Interviewer: The target is a thiol-disulfide isomerase/thioredoxin from Microbacteriaceae: MTNETTSSGRTGATASGAIENDTTSAESQPTVLFFSSSFCDPCATARNTLDQVSKLVSHVRYAELDVARHSDEAERAGIVSTPTIVIVAANGDEIFRAQGAPTVNQMLVALAKAV

The starting binder is a 126-residue nanobody: QVQLQESGGGLVQAGGSLRLSCAASGGTSSIGAMAWFRQAPGKAREFAAGIFVGLGITDYEDSVKGRFTISRDNAKNTMYLQMNSLKPEDTAVYYCAASTRKGLIPLPLEENYDYWGKGTQVTVSS

Folding the sequences together gives this model.
Amino acid sequence: MTNETTSSGRTGATASGAIENDTTSAESQPTVLFFSSSFCDPCATARNTLDQVSKLVSHVRYAELDVARHSDEAERAGIVSTPTIVIVAANGDEIFRAQGAPTVNQMLVALAKAV
Amino acid sequence: QVQLQESGGGLVQAGGSLRLSCAASGGTSSIGAMAWFRQAPGKAREFAAGIFVGLGITDYEDSVKGRFTISRDNAKNTMYLQMNSLKPEDTAVYYCAASTRKGLIPLPLEENYDYWGKGTQVTVSS
């Protein structure tokens, strides 16, 4: 059980802000946001890449966000195509963005910046 | 092992509200997502609402969007489902589910949840 104690307590009721993360866990992990859609051939490749990356880098959260189901998050993040992969640091700052299906090595290099 | 215990179900008239709770215990630090699924009599179990732990990003099935609100109290390791404007069609057993899987989690897919509660009955009468 990690001790991610913070001074800020925000209710868990919020449904907003995938990119504008809840700041109650200032020492929380970085997050990889994978924006996907139905009938998106390159999304399958990106998903495979991120599945492999997740086995190599386990201290990072990985969320898949279908843009039709998460249209507010996609709009706030400026998502104009799928797949798009965004890495946000623990403080909510975007530190990486790629459109298309990156390679495992490209993702590992990007995640090294989040350390 | 993660253990999940639902509470808050019951009988309510149409238009009414209920709040379900799901308390998580055990190895809860490994939970990356939680969700509510429901099973109406004679139907397959279906996704109702889900939430990513930490980020607070949520997802809802279309039939409940705007009426149900999922939330989580991190300090208590407890997830809630506030159900407003209830309809007879919402009558079902509601199950709390948690995922400890590493990697990508799309919230609505039942196969990503490896821990389940016993369920709590919600009955909405006309």
């Amino acid at each position: 059980m990690t001790n991610e104690t913070t001074s800020s307590g925000r209710t868990g009721a919020t449904a907003s802000g995938a990119i504008e993360n809840d700041t109650t866990s200032a020492e929380s992990q970085p997050t990889v946001l994978f924006f996907s859609s139905s009938f998106c051939d390159p999304c399958a490749t990106a998903r495979n890449t991120l599945d492999q990356v997740s086995k190599l880098v386990s201290h990072v959260r990985y969320a898949e966000l279908d843009v039709a189901r998460h249209s507010d998050e996609a709009e706030r993040a400026g998502i104009v195509s799928t797949p798009t992969i965004v890495i946000v640091a623990a403080n909510g700052d975007e530190i990486f963005r790629a459109q298309g299906a990156p390679t495992v090595n490209q993702m590992l290099v990007a995640l090294a910046k989040a350390v | 092992q993660v253990q999940l215990q639902e509470s808050g179900g019951g009988l309510v008239q149409a238009g009414g509200s209920l709040r379900l709770s799901c308390a998580a215990s055990g190895g809860t630090s490994s939970i990356g997502a939680m969700a509510w699924f429901r099973q109406a009599p004679g139907k397959a179990r279906e996704f109702a609402a889900g939430i990513f732990v930490g980020l607070g990003i949520t997802d809802y099935e279309d039939s409940v969007k705007g009426r149900f609100t999922i939330s989580r109290d991190n300090a208590k390791n407890t997830m809630y489902l506030q159900m407003n404007s209830l309809k007879p069609e919402d009558t079902a057993v509601y199950y709390c589910a948690a995922s400890t899987r590493k990697g990508l989690i799309p919230l609505p897919l039942e196969e990503n949840y490896d821990y389940w509660g016993k369920g709590t009955q919600v009955t909405v009468s006309s």

Both are numbered sequentially along the chain, without an antibody numbering scheme. Where does the nanobody sit?

Designer: Across several target strands and the helices and loops beside them. Binder loop CDR2 reaches from the target's Thr31 and Leu33 to its Arg69, His70 and Glu73, while CDR3 lies around target Phe34, Tyr62 and Glu64. All the structures and binding effects we discuss are computed, and none is measured.

Interviewer: What does p.Lys102Ile do in the binder's CDR3?

Designer: It is predicted to be very harmful. Lys102 only grazes the target's helical Ser54, yet the mutant has no reliable pose. So light a contact doesn't explain the loss.

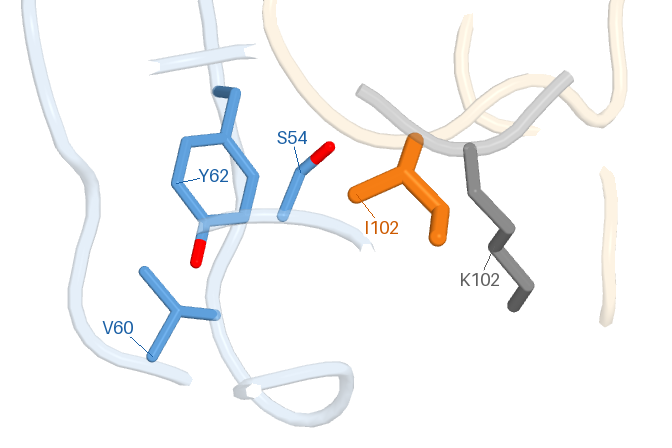
Close-up of p.Lys102Ile overlaid on the earlier pose, with the old side chain gray, the new one orange, and target Ser54, Val60 and Tyr62 blue. Each close-up shows one of several predicted models, with close polar atoms joined by dashes; the description keeps to bonds found in a majority of the models.

Interviewer: And p.Phe52Leu, in CDR2?

Designer: That too is predicted to be strongly harmful. Phe52 rests on the target's strand residues Ala63 and Leu65, and with leucine the binder cannot be placed confidently. A broad, flat ring probably covers that hydrophobic patch better.

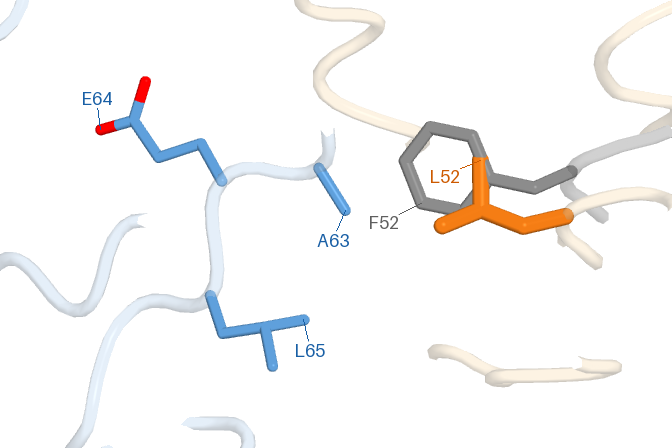
Close-up of p.Phe52Leu with target Ala63, Glu64 and Leu65.

Interviewer: What if p.Phe52Leu comes with p.Pro108Asn in CDR3?

Designer: The pair is predicted to be very harmful. Pro108 normally lies against target Arg69, but this mutant has no dependable pose. Leucine alone already does that, so we learn little about the asparagine.

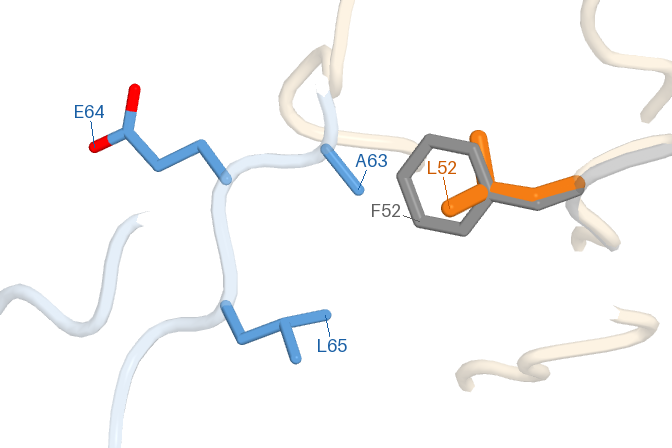
Close-up of p.Phe52Leu overlaid on the earlier pose, with target Ala63, Glu64 and Leu65.

Interviewer: How about p.Leu55Trp in CDR2?

Designer: The predicted effect is severely harmful. Leu55 nestles against the target's strand residues Thr31 and Leu33, whereas tryptophan leaves the placement uncertain. Its double ring may be too bulky there.

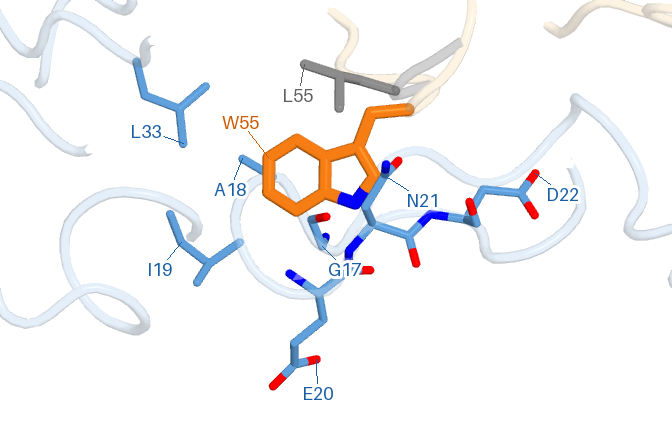
Close-up of p.Leu55Trp overlaid on the earlier pose, with target Gly17 through Asp22 and Leu33.

Interviewer: Next door, p.Gly56Ile?

Designer: It is predicted to be highly harmful, and no convincing pose emerges. Gly56 has no stable target contact to lose, so the cause may lie in the loop itself: glycine allows backbone angles that isoleucine resists.

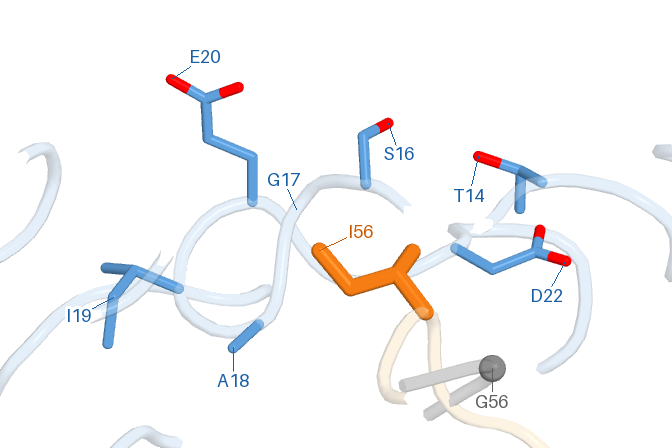
Close-up of p.Gly56Ile overlaid on the earlier pose, with target residues including Gly17, Ile19 and Glu20.

Interviewer: And p.Gly56Tyr?

Designer: Tyrosine is predicted to be harmful, though less so than isoleucine. Again a glycine without lasting contacts gives way to an uncertain pose. Both results fit a loop that needs glycine's flexibility or small size.

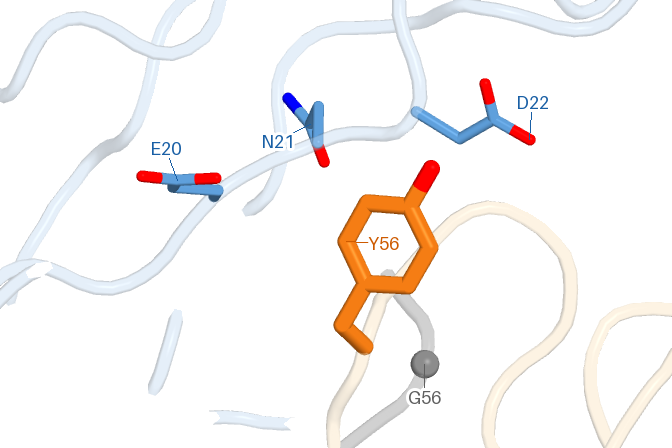
Close-up of p.Gly56Tyr with target Glu20, Asn21 and Asp22.

Interviewer: What about p.Phe52Ile?

Designer: This replacement is predicted to be very harmful. The ring's contact with target Ala63 and Leu65 goes, and no trustworthy pose remains. Isoleucine and leucine are both hydrophobic, which suggests that shape matters here too.

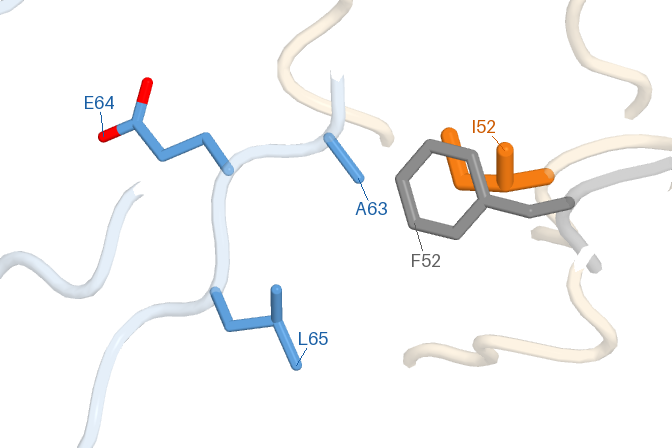
Close-up of p.Phe52Ile with target Ala63, Glu64 and Leu65.

Interviewer: Take p.Ser29Trp in CDR1 with p.Leu104Asp in CDR3.

Designer: Together they are predicted to be severely harmful, with no reliable pose. Ser29 makes no steady contact, but Leu104 sits among target Phe34, Arg47, Leu50, Tyr62 and Glu64. Burying a charge in that partly hydrophobic pocket is a plausible cause, although the tryptophan's share is unknown.

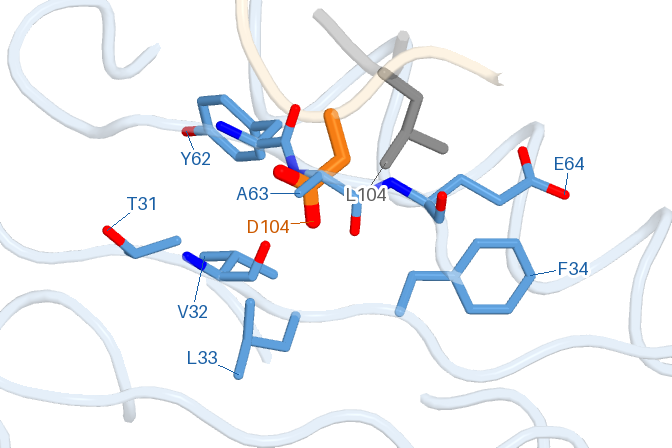
Close-up of p.Leu104Asp overlaid on the earlier pose, with target residues including Phe34, Tyr62 and Glu64.

Interviewer: And p.Gly32Asn in CDR1 with p.Pro108Tyr?

Designer: This mutant is predicted to be helpful and becomes the running best, carrying both replacements forward. Gly32 has no steady contact, while Asn32 just brushes the target's strand residue Arg61. Tyr108 lies against target Arg69 as proline does, and an aromatic ring can suit arginine's flat, charged end. Neither replacement can take the credit alone.

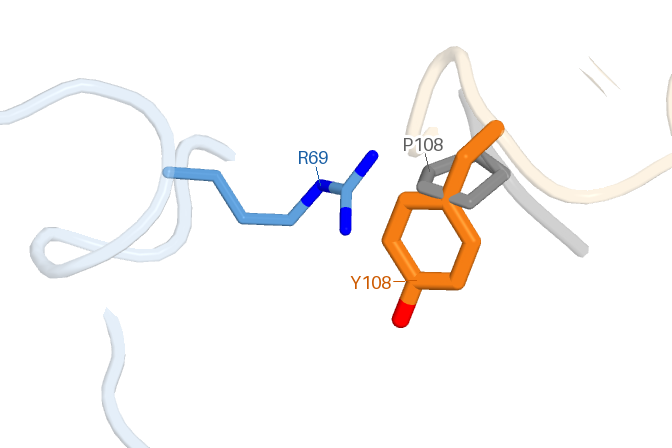
Close-up of p.Pro108Tyr with target Arg69.

Interviewer: On that background, what does p.Asn112His do in CDR3?

Designer: It is predicted to be very helpful, so His112 stays in the new running best. Neither asparagine nor histidine holds a target contact here, but binder Asn32 now settles against target Arg61. The effect seems indirect, perhaps through loop shape, and the contacts hardly explain its size.

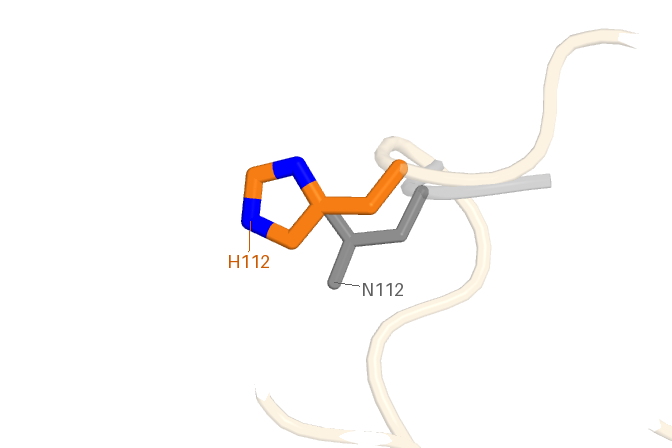
Close-up of p.Asn112His, with no target residue near enough to draw.

Interviewer: What does p.Phe52Leu do in this setting?

Designer: Against the running best, it is predicted to be very harmful. This time there is a pose, in which Leu52 keeps target Ala63 but loses Leu65. Binder Ile57 picks up target Leu33, and binder Leu104 reaches Ala63. However, binder Thr58 loses its backbone hydrogen bond to target His70, binder Glu61 its salt bridge to target Arg69, and binder Pro106 its contact with target Glu64. The ring appears to support the interface around it.

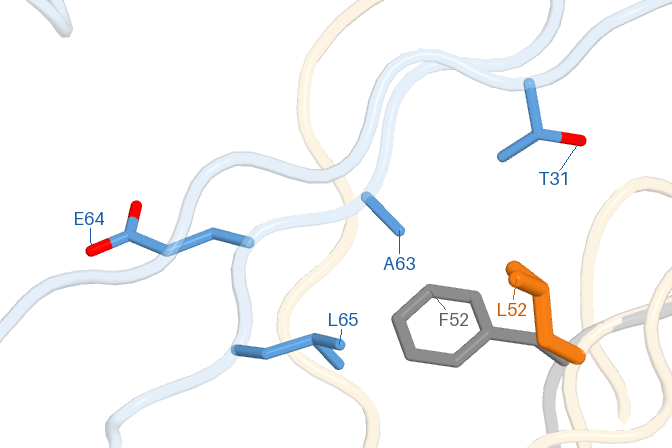
Close-up of p.Phe52Leu with target Thr31, Ala63, Glu64 and Leu65.

Interviewer: How does p.Ile105Leu fare in CDR3?

Designer: Despite the similar side chain, it is predicted to be strongly harmful. Ile105 forms backbone-to-backbone hydrogen bonds with target Tyr62 and Glu64, while Leu105 holds no steady contact. The pose shifts, taking binder Asn32 off target Arg61 and binder Leu55 off target Leu33 and Val88. Isoleucine branches next to the backbone and favors an extended chain, which may be what this strand pairing needs.

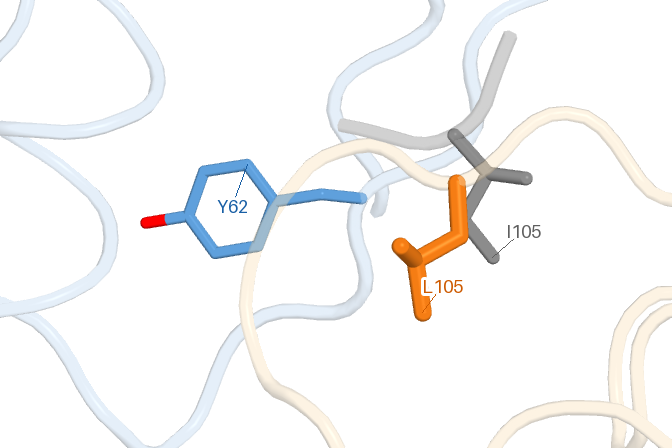
Close-up of p.Ile105Leu with target Tyr62.

Interviewer: What about p.Arg101Asn with p.Gly103Met, both in CDR3?

Designer: The combination is predicted to be very harmful. Arg101 grazes target Asp51, a contact Asn101 lacks. Gly103 skims target Ser54 and Tyr62, whereas Met103 presses on Asp51. In the shifted pose, binder Lys102 bonds to the backbone of target Ser58 and binder Leu104 gains Ala63 but loses Arg47. Binder Ile105 also loses its bond to target Tyr62, and binder Asn32 slips off Arg61. Methionine may crowd the loop, but the replacements cannot be separated.

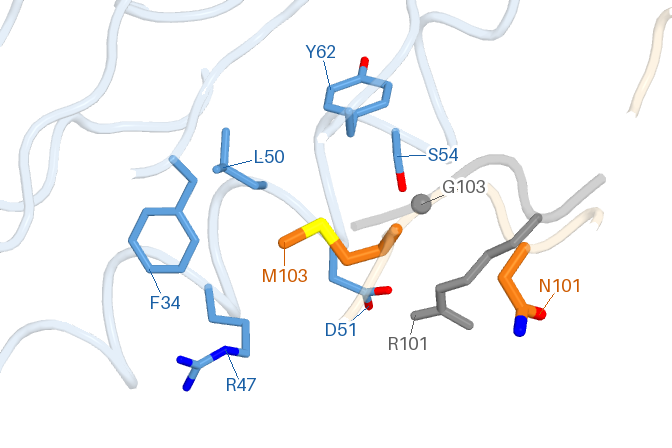
Close-up of p.Gly103Met and p.Arg101Asn with target residues including Arg47, Asp51, Ser54 and Tyr62.

Interviewer: And p.Ile31Gln in CDR1?

Designer: The prediction is that it is highly harmful. Both side chains only brush target Arg61, yet the binder moves, its Asn32 leaving Arg61 and its Leu55 leaving target Leu33 and Val88. Ile31 may help shape the loop, since its own contact explains little.

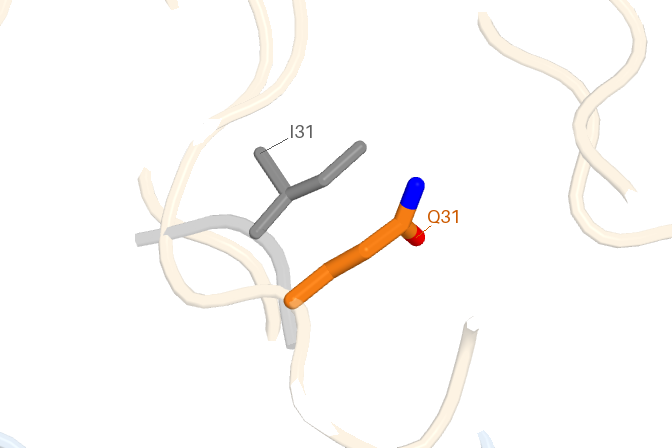
Close-up of p.Ile31Gln, with no target residue near enough to draw.

Interviewer: Suppose p.Ile31Ala comes with p.Asp59Leu in CDR2.

Designer: That mutant is predicted to be very harmful. Ala31 still skims target Arg61. Leu59 lies against the target's loop residues Arg69 and His70 as aspartate does, but without a charge it cannot keep the salt bridge to Arg69. The pose moves, and binder Asn32, Thr58 and Pro106 lose contacts with target Arg61, His70 and Glu64 respectively. Either replacement could be responsible.

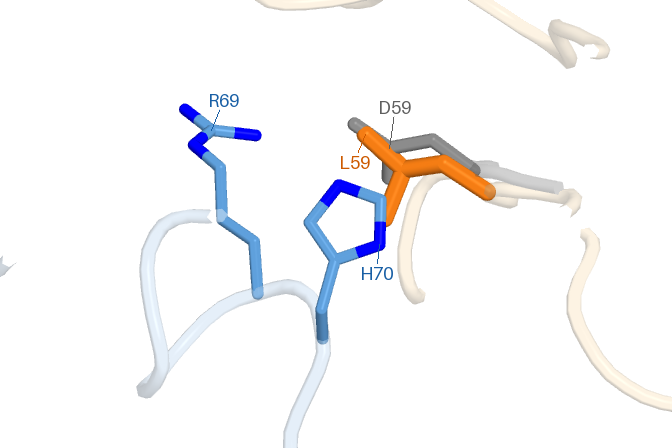
Close-up of p.Asp59Leu with target Arg69 and His70.

Interviewer: What happens with p.Asn32Asp and p.Gly103Phe?

Designer: They are predicted to be severely harmful together. Asn32 rests on target Arg61 and hydrogen-bonds to it, but Asp32 makes no steady contact despite its complementary charge. Phe103 trades glycine's light touch on target Ser54 and Tyr62 for contact with Arg47 and Asp51. The binder shifts, and its Leu55, Thr58 and Leu104 lose their holds on target Val88, His70 and Arg47. Bulk at 103 is again a suspect, though it isn't isolated.

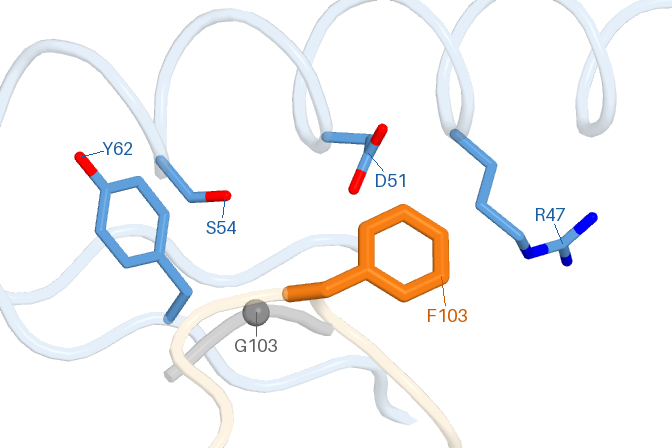
Close-up of p.Gly103Phe with target Arg47, Asp51, Ser54 and Tyr62.

Interviewer: And p.Pro106Val in CDR3?

Designer: Valine is predicted to be helpful, and this mutant takes over as the running best. Like proline it lies against target Glu64, and binder Leu104 now also reaches target Ala63. Valine favors an extended backbone, so it may let this stretch fit the target's strand more closely.

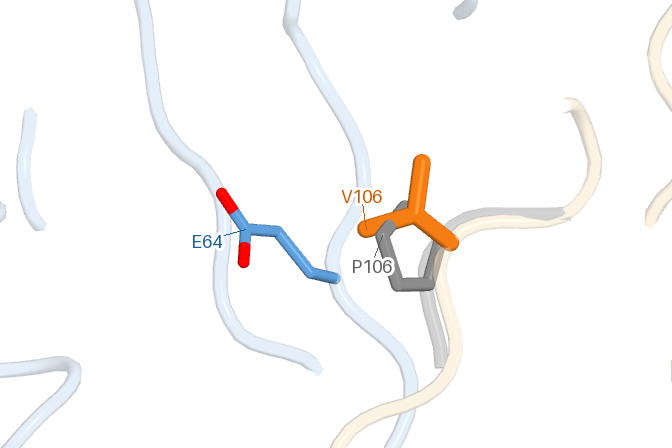
Close-up of p.Pro106Val with target Glu64.

Interviewer: How about p.Lys102Tyr with p.Ile105Arg?

Designer: The pair is predicted to be very harmful and gives no credible pose. Lys102 lightly touches target Ser54, Val60 and Tyr62, while Ile105 pairs its backbone with Tyr62 and Glu64. Both positions are sensitive on their own in earlier mutants, so either could account for it.

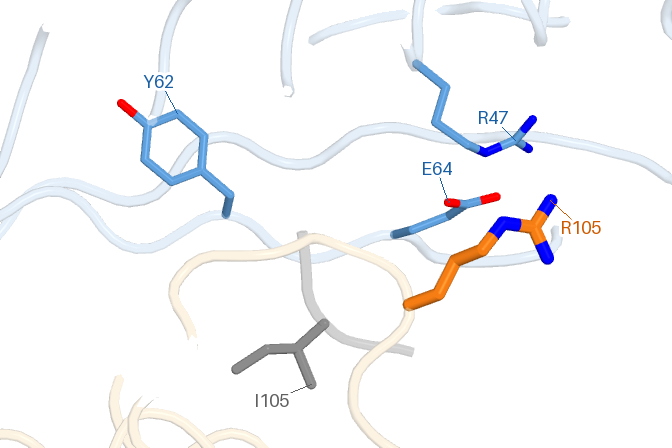
Close-up of p.Ile105Arg overlaid on the earlier pose, with target Arg47, Tyr62 and Glu64.

Interviewer: Which design is best overall?

Designer: The one carrying p.Gly32Asn, p.Pro106Val, p.Pro108Tyr and p.Asn112His. It is predicted to be far better than the start, with a confidently modelled interface.

Its sequence is: QVQLQESGGGLVQAGGSLRLSCAASGGTSSINAMAWFRQAPGKAREFAAGIFVGLGITDYEDSVKGRFTISRDNAKNTMYLQMNSLKPEDTAVYYCAASTRKGLIVLYLEEHYDYWGKGTQVTVSS

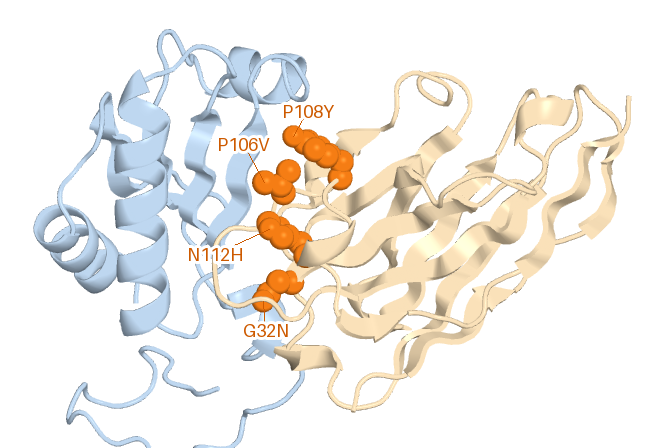
The whole final complex, with the target pale blue, the binder pale orange and the side chains that differ from the start as orange spheres.

Interviewer: So what does this target want from a binder?

Designer: The predictions favor hydrophobic side chains of the right shape on its strands. In the binder, that means aromatic Phe52 over target Ala63 and Leu65, Leu55 against target Thr31, Leu33 and Val88, and Leu104 in the pocket around target Phe34, Leu50 and Tyr62. They also favor branched Ile105 and Val106 along target Tyr62 and Glu64, with Ile105 supplying the backbone bonds.

At the polar edges, the best model has binder Asn32 hydrogen-bonded to target Arg61, and binder Asp59 and Tyr108 meeting target Arg69 with a negative charge and a ring, though none of these is tested alone. The predictions also favor keeping binder Ile31, Gly56, Lys102 and His112, despite little or no direct contact. They argue against losing the ring at 52, enlarging 55 or 56, and even a conservative swap at 105. More tentatively, since the evidence comes from paired replacements, they discourage bulk at 103 and a charge at 104.